Target, secondary thiamine-phosphate synthase enzyme: MVCLNYEIELSSSARTDIFDVTEEVQKVVLQSGLKKGLVTVHTPGSTAAVTTIEYESGALSDFTRVLENLAPVDGEYAHNARWGDGNGYSHVRAALLGPSLCVPVKDGGALLGAWQQIIVLDFDNRPRKRRVIIQVLGERG

Starting antibody Fv (chains H: and L:, each numbered sequentially; target residues take no prefix): VH: QVQLVQSGAEVKKPGASVKVSCKASGYTFTKHDMHWVRQAPGQGLEWMGYIYPESGDTKYNEKFKGKATMTSDTSASTAYMELSSLRSDDTAVYYCARPNKPMGIALDYWGQGTTVTVSS VL: DIVMTQSPSTLSASVGDRVTITCKASQSTVDGPAWYQQKPGKAPKLLISDSSKLQSGVPSRFSGSGSGTEFTLTISSLQPDDFATYFCQQSINRGSTFGQGTKLEIK

Modelled complex:
């Protein structure tokens, strides 16, 4: 049984960015040599999230529109009134989606469909470096 | 009656570029991916990438990023694949191919192939 | 990237023989592979999708099976028309990879 951590860094803009990290995750899983187990993808912070989507312009556009309907950038947030940072929407969006995703692993592969990409969403209202932790847990062959 | 008709054979010198066309008929061109596959003489099949004509979204095999550029003209129901900075090892038959279903990976309709020869 | 390794590279057989071609993936995937037949000078022809789904117009002597990292194409009784090169194909992360091919030759 092994538990290994890998890390990648994303550079975000001043707006919501949606990063496809599937290739990086599959490389980590392959390099781990796991025969069976789990991979967890996690972004530390309260203004970013991890989920899956088909990474194509239509689905991304639909998703962005739904996020705006649920937690508008220009909405009224008690967070903004207290802290004055204008990113209340970022915290709400991140909390609705969650910061982590776990995917089963078999024979060096994260068990994703061909049209299922792991994405990291950065909702913060200013540019930053985002850490993405990729942790594998399981058995090697 | 789905049909993919490709442009004719090309002979090019090293350093040149070539643009292969694939004209589609018998289906709604914008609603299916168009894939490109190469086959060097005496070799196997090599997937190059696809374009989704409605959005222009592309996915390339990493080996061909920077070498191949895939585009489409929806008004002409035609997909294009351009190869730049040709070398002799780009000599191959290039196929366009379409999956039977939008979400399928299986390519059930193929063009006749376009032979590109790169020689001095 | 996923690597698809076919075996054998060349197979000699007689009409009526049962033959099996194997394709091994470098990693497990959820999606099943496709299998193609190609004759000299012609475009490939799809035989099987999703590991075992026979395409319309393909004779029932062709079958596919397998899961995880190992997949097979079987021809239960070879006919003269079956001497060709066969390819498997698998997809991961919107990309695709063919095996290197198996040339099936008449003895």
């Amino acid at each position: 049984m092994v538990c290994l951590n890998y890390e990648i860094e994303l550079s975000s803009s001043a707006r919501t960015d949606i990063f496809d990290v599937t290739e990086e995750v599959q490389k980590v899983v392959l390099q781990s040599g796991l025969k069976k187990g789990l991979v967890t993808v996690h972004t530390p912070g309260s203004t970013a999230a991890v989920t899956t989507i088909e990474y194509e312009s239509g689905a991304l556009s639909d998703f962005t529109r739904v996020l705006e309907n649920l937690a508008p950038v220009d909405g009224e947030y008690a967070h903004n009134a207290r802290w004055g940072d204008g990113n209340g929407y970022s915290h709400v969006r991140a909390a609705l989606l969650g910061p982590s995703l776990c995917v089963p692993v078999k024979d060096g592969g994260a068990l994703l469909g061909a049209w299922q990409q792991i994405i990291v969403l950065d909702f913060d209202n200013r540019p930053r470096k985002r850490r993405v932790i990729i942790q594998v847990l399981g058995e090697r062959g | 009656q789905v049909q993919l008709v490709q442009s004719g054979a090309e002979v090019k010198k090293p350093g040149a570029s070539v643009k292969v066309s694939c004209k589609a008929s018998g289906y709604t061109f914008t609603k299916h991916d168009m894939h490109w596959v190469r086959q060097a003489p005496g070799q196997g099949l090599e997937w190059m990438g696809y374009i989704y004509p409605e959005s222009g979204d592309t996915k390339y095999n990493e080996k061909f990023k920077g070498k191949a550029t895939m585009t489409s003209d929806t008004s002409a129901s035609t997909a294009y694949m351009e190869l730049s900075s040709l070398r002799s090892d780009d000599t191959a038959v290039y196929y366009c191919a379409r999956p039977n279903k939008p979400m399928g990976i299986a390519l059930d309709y193929w063009g006749q192939g376009t032979t590109v020869t790169v020689s001095s | 990237d996923i690597v698809m390794t076919q075996s054998p590279s060349t197979l000699s057989a007689s009409v009526g023989d049962r033959v099996t071609i194997t394709c091994k993936a470098s990693q497990s995937t959820v999606d099943g592979p496709a299998w193609y037949q190609q004759k000299p000078g012609k475009a490939p022809k799809l035989l099987i999708s999703d590991s075992s789904k026979l395409q319309s117009g393909v004779p029932s002597r062709f079958s596919g099976s397998g899961s995880g990292t190992e997949f097979t194409l079987t021809i239960s009784s070879l006919q003269p028309d079956d001497f060709a090169t066969y390819f498997c194909q698998q997809s991961i992360n919107r990309g695709s990879t063919f095996g290197q091919g198996t040339k099936l030759e008449i003895k």

All structures and binding outcomes here are computed, not measured.

## Step 1

Problem: How do L:Ser28Lys and L:Asp31Thr, both in CDR-L1, affect the starting design?

Solution: They are predicted to impair binding severely. In the parent sequence, L:Ser28 lies against Lys106 and hydrogen-bonds to Asp107, while L:Asp31 bonds to the Ala114 backbone. The variant cannot be placed reliably, so repulsion between the new lysine and Lys106 is only a possible cause.

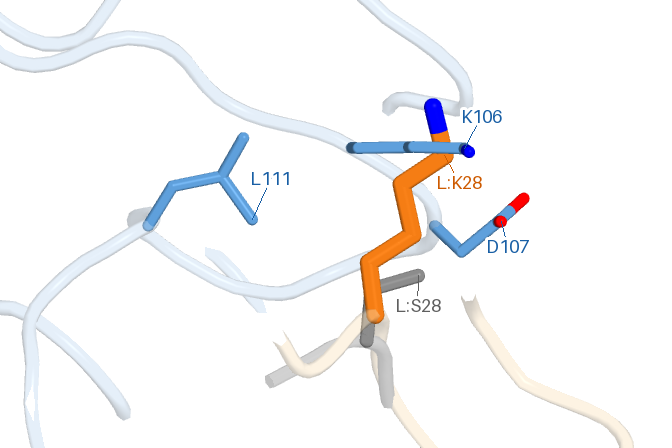
L:Ser28Lys laid onto the parent's pose, with the old side chain gray, the new one orange, and target Lys106, Asp107 and Leu111 blue. Here and below, any dashes link polar atoms that lie close in one sampled model; only those that persist from model to model count as bonds in the text.

## Step 2

Problem: What follows from H:Asp33Lys in CDR-H1 with H:Pro99Leu in CDR-H3?

Solution: The variant ranks far better and becomes the parent sequence. H:Asp33 only grazes Trp115, and H:Pro99 has no lasting contact. Both replacements rest against Trp115, the lysine forms a salt bridge with Glu54, and the H:Gly104 backbone gains a hydrogen bond to Trp115. An unfavorable approach of H:Glu62 to Glu23 also disappears. Covering the indole and pairing charges may both contribute.

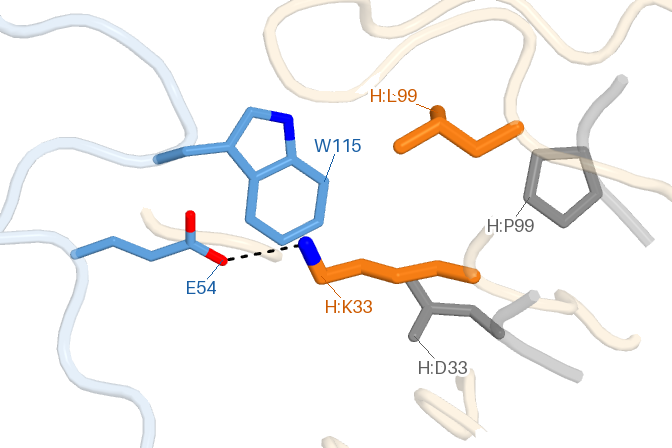
H:Asp33Lys and H:Pro99Leu with Glu54 and Trp115.

## Step 3

Problem: How does H:Gly104Ser in CDR-H3 fare alongside L:Ser96Phe in CDR-L3?

Solution: The pair is computed to be favorable, and both swaps are kept. H:Ser104 preserves the backbone hydrogen bond to Trp115. L:Phe96 reaches that tryptophan where serine has no stable contact, so added aromatic packing is a plausible explanation, though neither swap is tested alone.

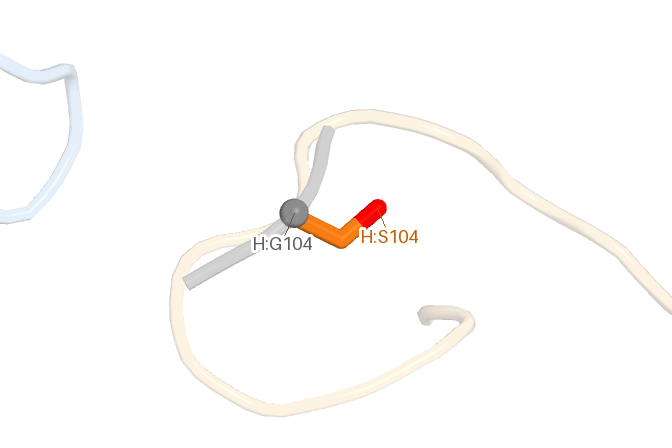
H:Gly104Ser, with no target residue near enough to draw.

## Step 4

Problem: What is the effect of H:Asp57Ser in CDR-H2 and L:Gln27Asn in CDR-L1?

Solution: This design ranks far worse, so the parent sequence stands. H:Asp57, despite lying near acidic Glu56, hydrogen-bonds to the side chain and backbone of Ser57. L:Gln27 touches Leu30 and bonds to the Gly108 backbone. Shorter side chains may fall short of these partners, but the variant's pose is too uncertain to tell.

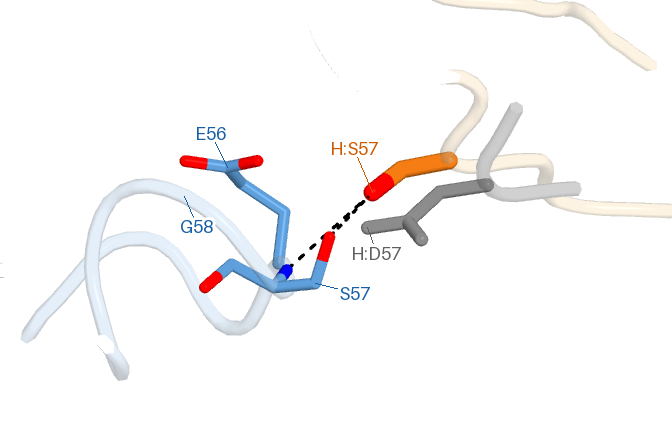
H:Asp57Ser with Glu56, Ser57 and Gly58.

## Step 5

Problem: Where do H:Tyr50Val in CDR-H2 and L:Ser28Ile in CDR-L1 leave the design?

Solution: It ranks worse and is set aside. Valine loses the tyrosine's contact with Trp115. Isoleucine nestles among Lys106, Asp107, Gly109 and Leu111 but gives up serine's hydrogen bonds to Asp107. The L:Arg94 salt bridge to Asp20 and the L:Thr29 bond to Leu112 also go. These losses seem to outweigh gains such as a hydrogen bond from H:Tyr52 to Glu54.

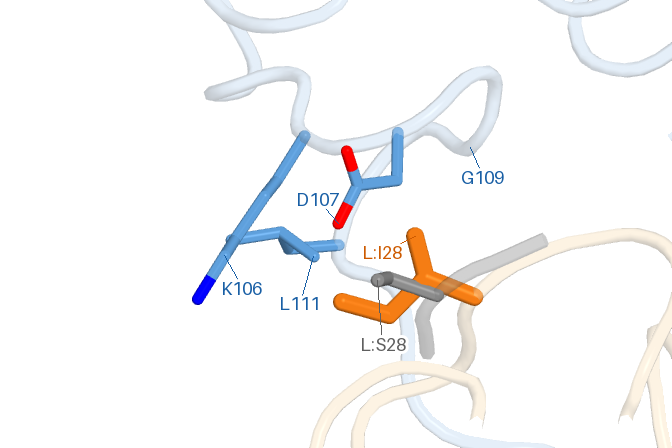
L:Ser28Ile with Lys106, Asp107, Gly109 and Leu111.

## Step 6

Problem: What happens when CDR-L3 takes L:Ile92Arg and L:Phe96Trp?

Solution: The swaps are computed to be unfavorable and are dropped. Arginine keeps isoleucine's contact with Gln26 and adds a salt bridge to Glu23, while the larger ring still meets Trp115. However, L:Ser28 and L:Thr29 lose their bonds to the target backbone, suggesting that the extra bulk shifts CDR-L1.

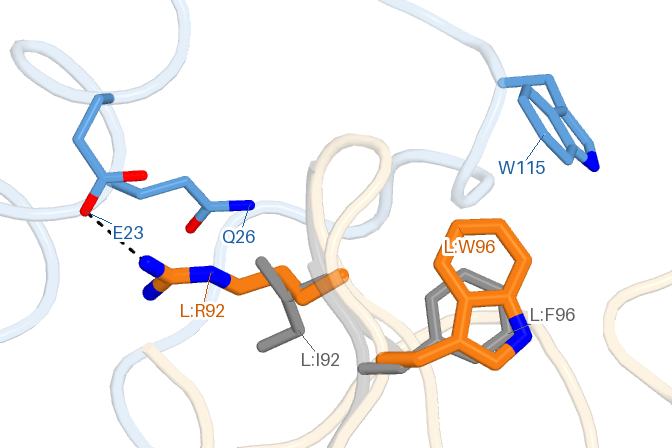
L:Ile92Arg and L:Phe96Trp with Glu23, Gln26 and Trp115.

## Step 7

Problem: How do H:Asp57His in CDR-H2 and H:Ser104Tyr in CDR-H3 compare with the parent sequence?

Solution: They rank far worse, and neither is kept. The original residues hydrogen-bond to Ser57 and, through the backbone, to Trp115, respectively. Rings might crowd these sites, although no dependable model of the complex emerges to show it.

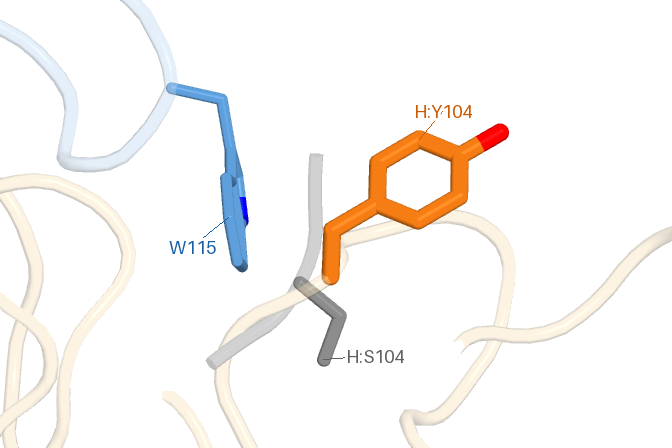
H:Ser104Tyr laid onto the parent's pose beside Trp115.

## Step 8

Problem: What comes of placing acids in CDR-H1 and CDR-H2 through H:Lys33Asp and H:Ser55Asp?

Solution: The combination is predicted to impair binding greatly and is discarded. H:Asp33 loses the Glu54 salt bridge and most contact with Trp115. Where H:Ser55 merely brushes the target, aspartate bonds to Ser57 but sits close to Glu56, and H:Asp57 loses its own bonds to Ser57. More negative charge probably suits this acidic loop poorly.

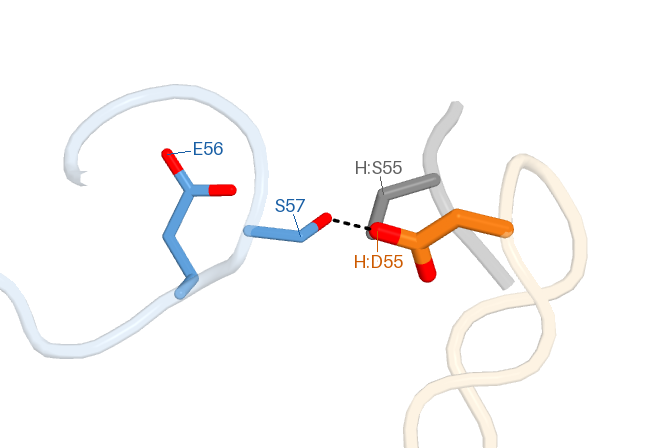
H:Ser55Asp with Glu56 and Ser57.

## Step 9

Problem: What if H:Lys33Asp is paired with L:Ser91Ala in CDR-L3?

Solution: The variant ranks about the same, and the parent sequence stays. The Glu54 salt bridge and lysine's packing against Trp115 are lost again, while either residue at L:91 only skims Ala114. The contacts do not explain the tie: the lysine may matter less than it appears to, or alanine may compensate.

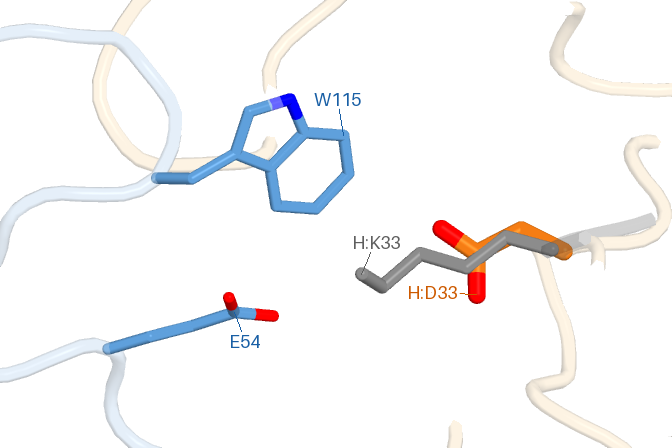
H:Lys33Asp with Glu54 and Trp115.

## Step 10

Problem: How does the design respond to H:Tyr50Asp in CDR-H2 and H:Ile105Tyr in CDR-H3?

Solution: The change is computed to be strongly unfavorable and is rejected. In the parent sequence, H:Tyr50 leans on Trp115, and H:Ile105 makes only glancing contact with Ala114 and Trp115. The new arrangement is unresolved, but a charge replacing a ring beside the indole could be costly, as could extra bulk at H:105.

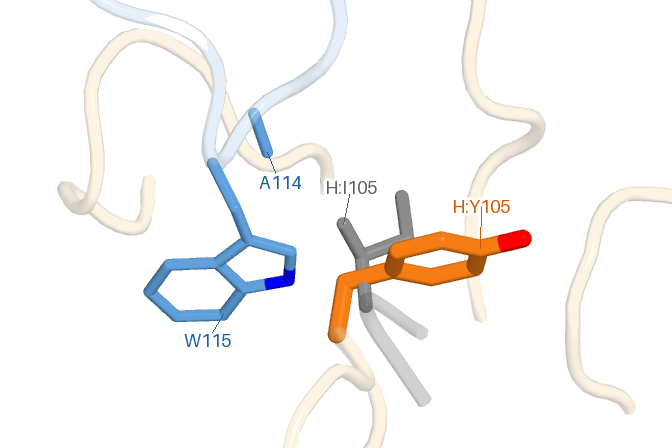
H:Ile105Tyr with Ala114 and Trp115.

## Step 11

Problem: What do H:Leu99Val in CDR-H3 and L:Asn93Arg in CDR-L3 do together?

Solution: They rank far worse and are not carried forward. H:Leu99 contacts Trp115, while L:Asn93 sits against Thr22 and hydrogen-bonds to Gln117. Valine may be too short and arginine too long for these roles, which remains conjecture without a trustworthy pose.

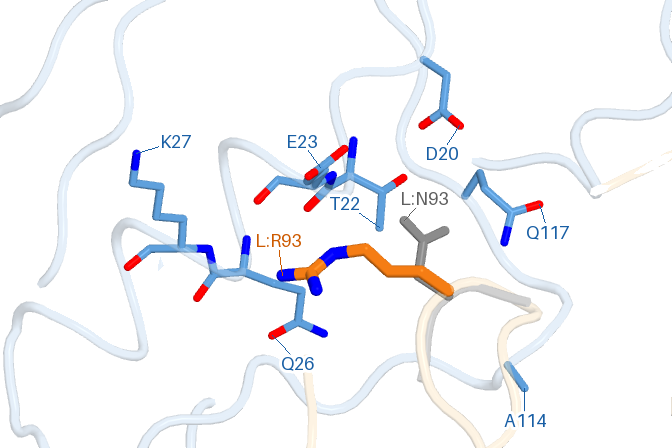
L:Asn93Arg laid onto the parent's pose, with neighbors including Asp20, Thr22, Glu23 and Gln117.

## Step 12

Problem: What results from L:Ser91Ala with L:Gly95Lys, both in CDR-L3?

Solution: This pair is predicted to improve binding and joins the parent sequence. Alanine, like serine, hardly reaches Ala114. Lysine replaces a glycine that has no steady partner and forms a salt bridge with Glu23 on a target helix. That charge pairing is the likelier cause, though alanine may contribute.

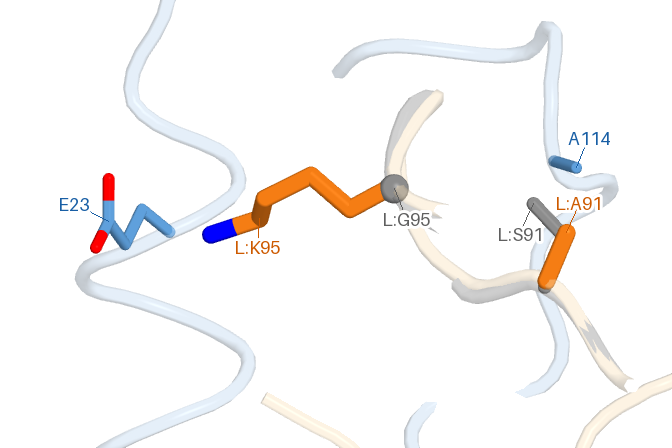
L:Ser91Ala and L:Gly95Lys with Glu23 and Ala114.

## Step 13

Problem: How do the CDR-H3 swaps H:Lys101Arg and H:Ser104Gly fare?

Solution: Predicted binding is essentially unchanged, and the parent sequence is retained. Neither basic residue at H:101 engages the target consistently, and glycine makes the same backbone bond to Trp115 as serine. This hints that L:Phe96 matters more than H:Ser104 in step 3.

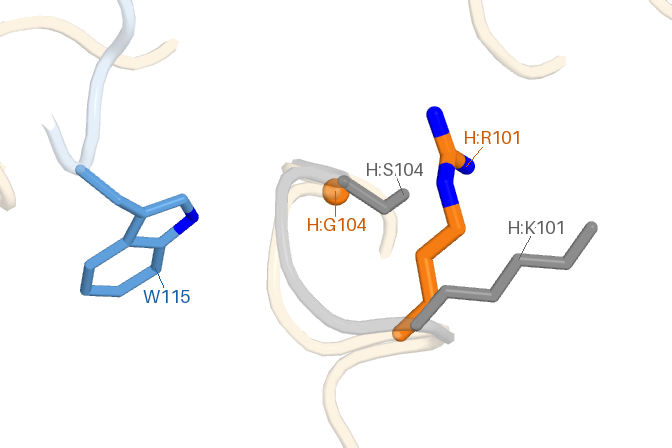
H:Ser104Gly and H:Lys101Arg with Trp115.

## Step 14

Problem: What is expected of H:Asp57Lys in CDR-H2 with L:Ser28Gln in CDR-L1?

Solution: Together they are computed to be highly unfavorable, and both are dropped. Lysine removes the like-charge pairing with Glu56 but forms no salt bridge and loses the hydrogen bonds to Ser57. Glutamine touches Lys106 and Leu111 and keeps the backbone bond to Asp107, yet serine's additional bond there disappears, along with that of L:Thr29 to Leu112. The lost hydrogen bonds appear to outweigh any relief from repulsion.

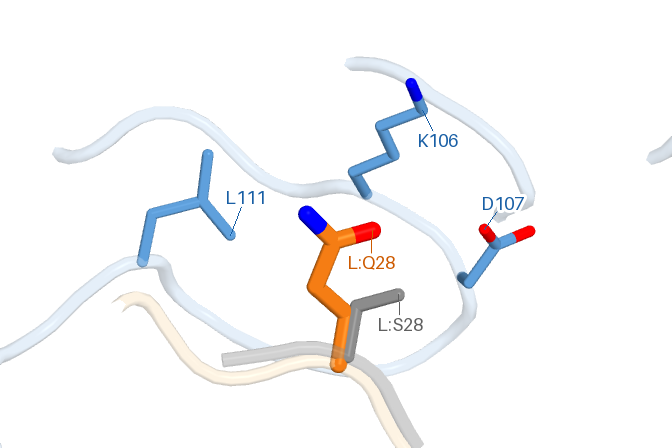
L:Ser28Gln with Lys106, Asp107 and Leu111.

## Step 15

Problem: Where does H:Met103Ala in CDR-H3 with L:Phe96Trp in CDR-L3 rank?

Solution: It ranks worse, leaving the parent sequence in place. Methionine and alanine both lie at the fringe of Trp115, either aromatic ring presses against it, and L:Arg94 even gains contact with Tyr55. The contacts offer no clear reason, though both variants carrying L:Trp96 fall behind.

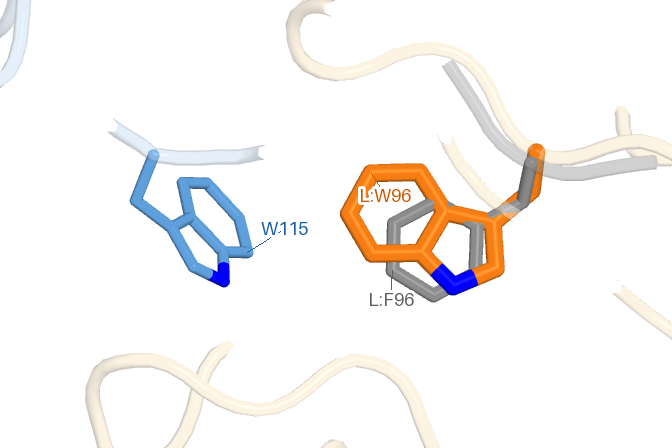
L:Phe96Trp with Trp115.

## Step 16

Problem: What does H:Lys33Asp in CDR-H1 yield with L:Thr29Ile in CDR-L1?

Solution: The swaps are predicted to impair binding sharply and are not adopted. Aspartate again gives up Glu54 and most contact with Trp115. Isoleucine, lacking threonine's hydroxyl, loses the bond to the Leu112 backbone, although nearby residues gain contacts with Gly109 and Gly113. Given the tie in step 9, losing threonine may be the larger cost.

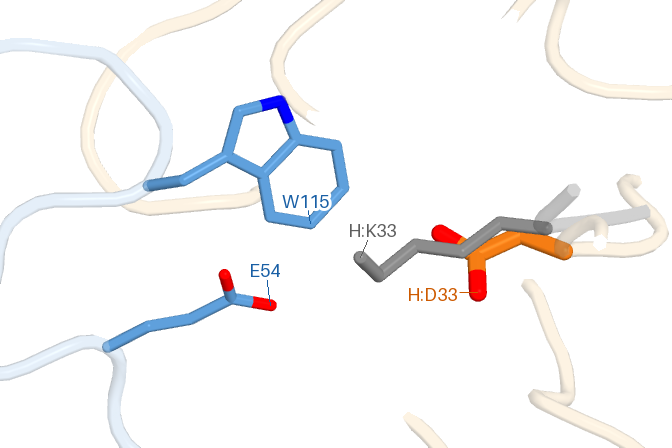
H:Lys33Asp beside Glu54 and Trp115.

## The resulting design

The best design comes from step 12 and ranks far better than the start. It carries H:Asp33Lys, H:Pro99Leu, H:Gly104Ser, L:Ser91Ala, L:Gly95Lys and L:Ser96Phe, and its interface is modelled with confidence.

Final sequence: VH: QVQLVQSGAEVKKPGASVKVSCKASGYTFTKHKMHWVRQAPGQGLEWMGYIYPESGDTKYNEKFKGKATMTSDTSASTAYMELSSLRSDDTAVYYCARLNKPMSIALDYWGQGTTVTVSS VL: DIVMTQSPSTLSASVGDRVTITCKASQSTVDGPAWYQQKPGKAPKLLISDSSKLQSGVPSRFSGSGSGTEFTLTISSLQPDDFATYFCQQAINRKFTFGQGTKLEIK

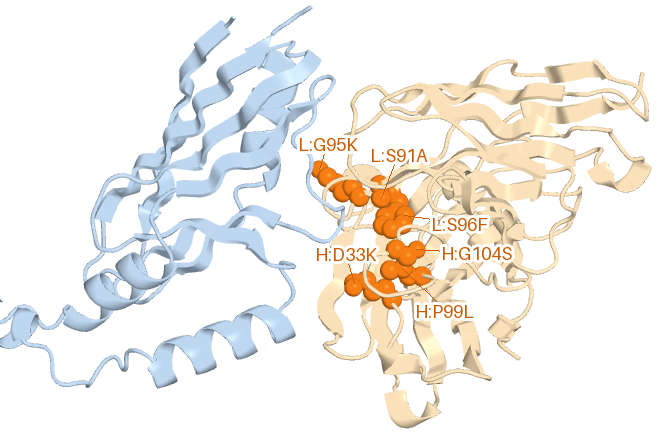
The final complex, with the target pale blue, the binder pale orange and side chains that differ from the start as orange spheres.

The predictions favor surrounding Trp115 with aromatic and aliphatic side chains, namely H:Tyr50, H:Leu99 and L:Phe96, while a small residue at H:104 supplies a backbone hydrogen bond. They also favor positive charges facing target acids: L:Arg94 at Asp20, L:Lys95 at Glu23 and, less certainly, H:Lys33 at Glu54.

Short polar residues hold the rest of the modelled interface. L:Ser28, L:Thr29 and L:Asp31 bond along the stretch from Asp107 to Ala114, with nonpolar L:Val30 against its leucines, while L:Asn93 meets Gln117 and H:Asp57 meets Ser57. Since the swaps come in pairs, individual roles remain inferences, but the predictions favor keeping these hydrogen bonds and avoiding added acid near Glu56, reduced packing around Trp115, and larger rings at L:96, H:104 or H:105.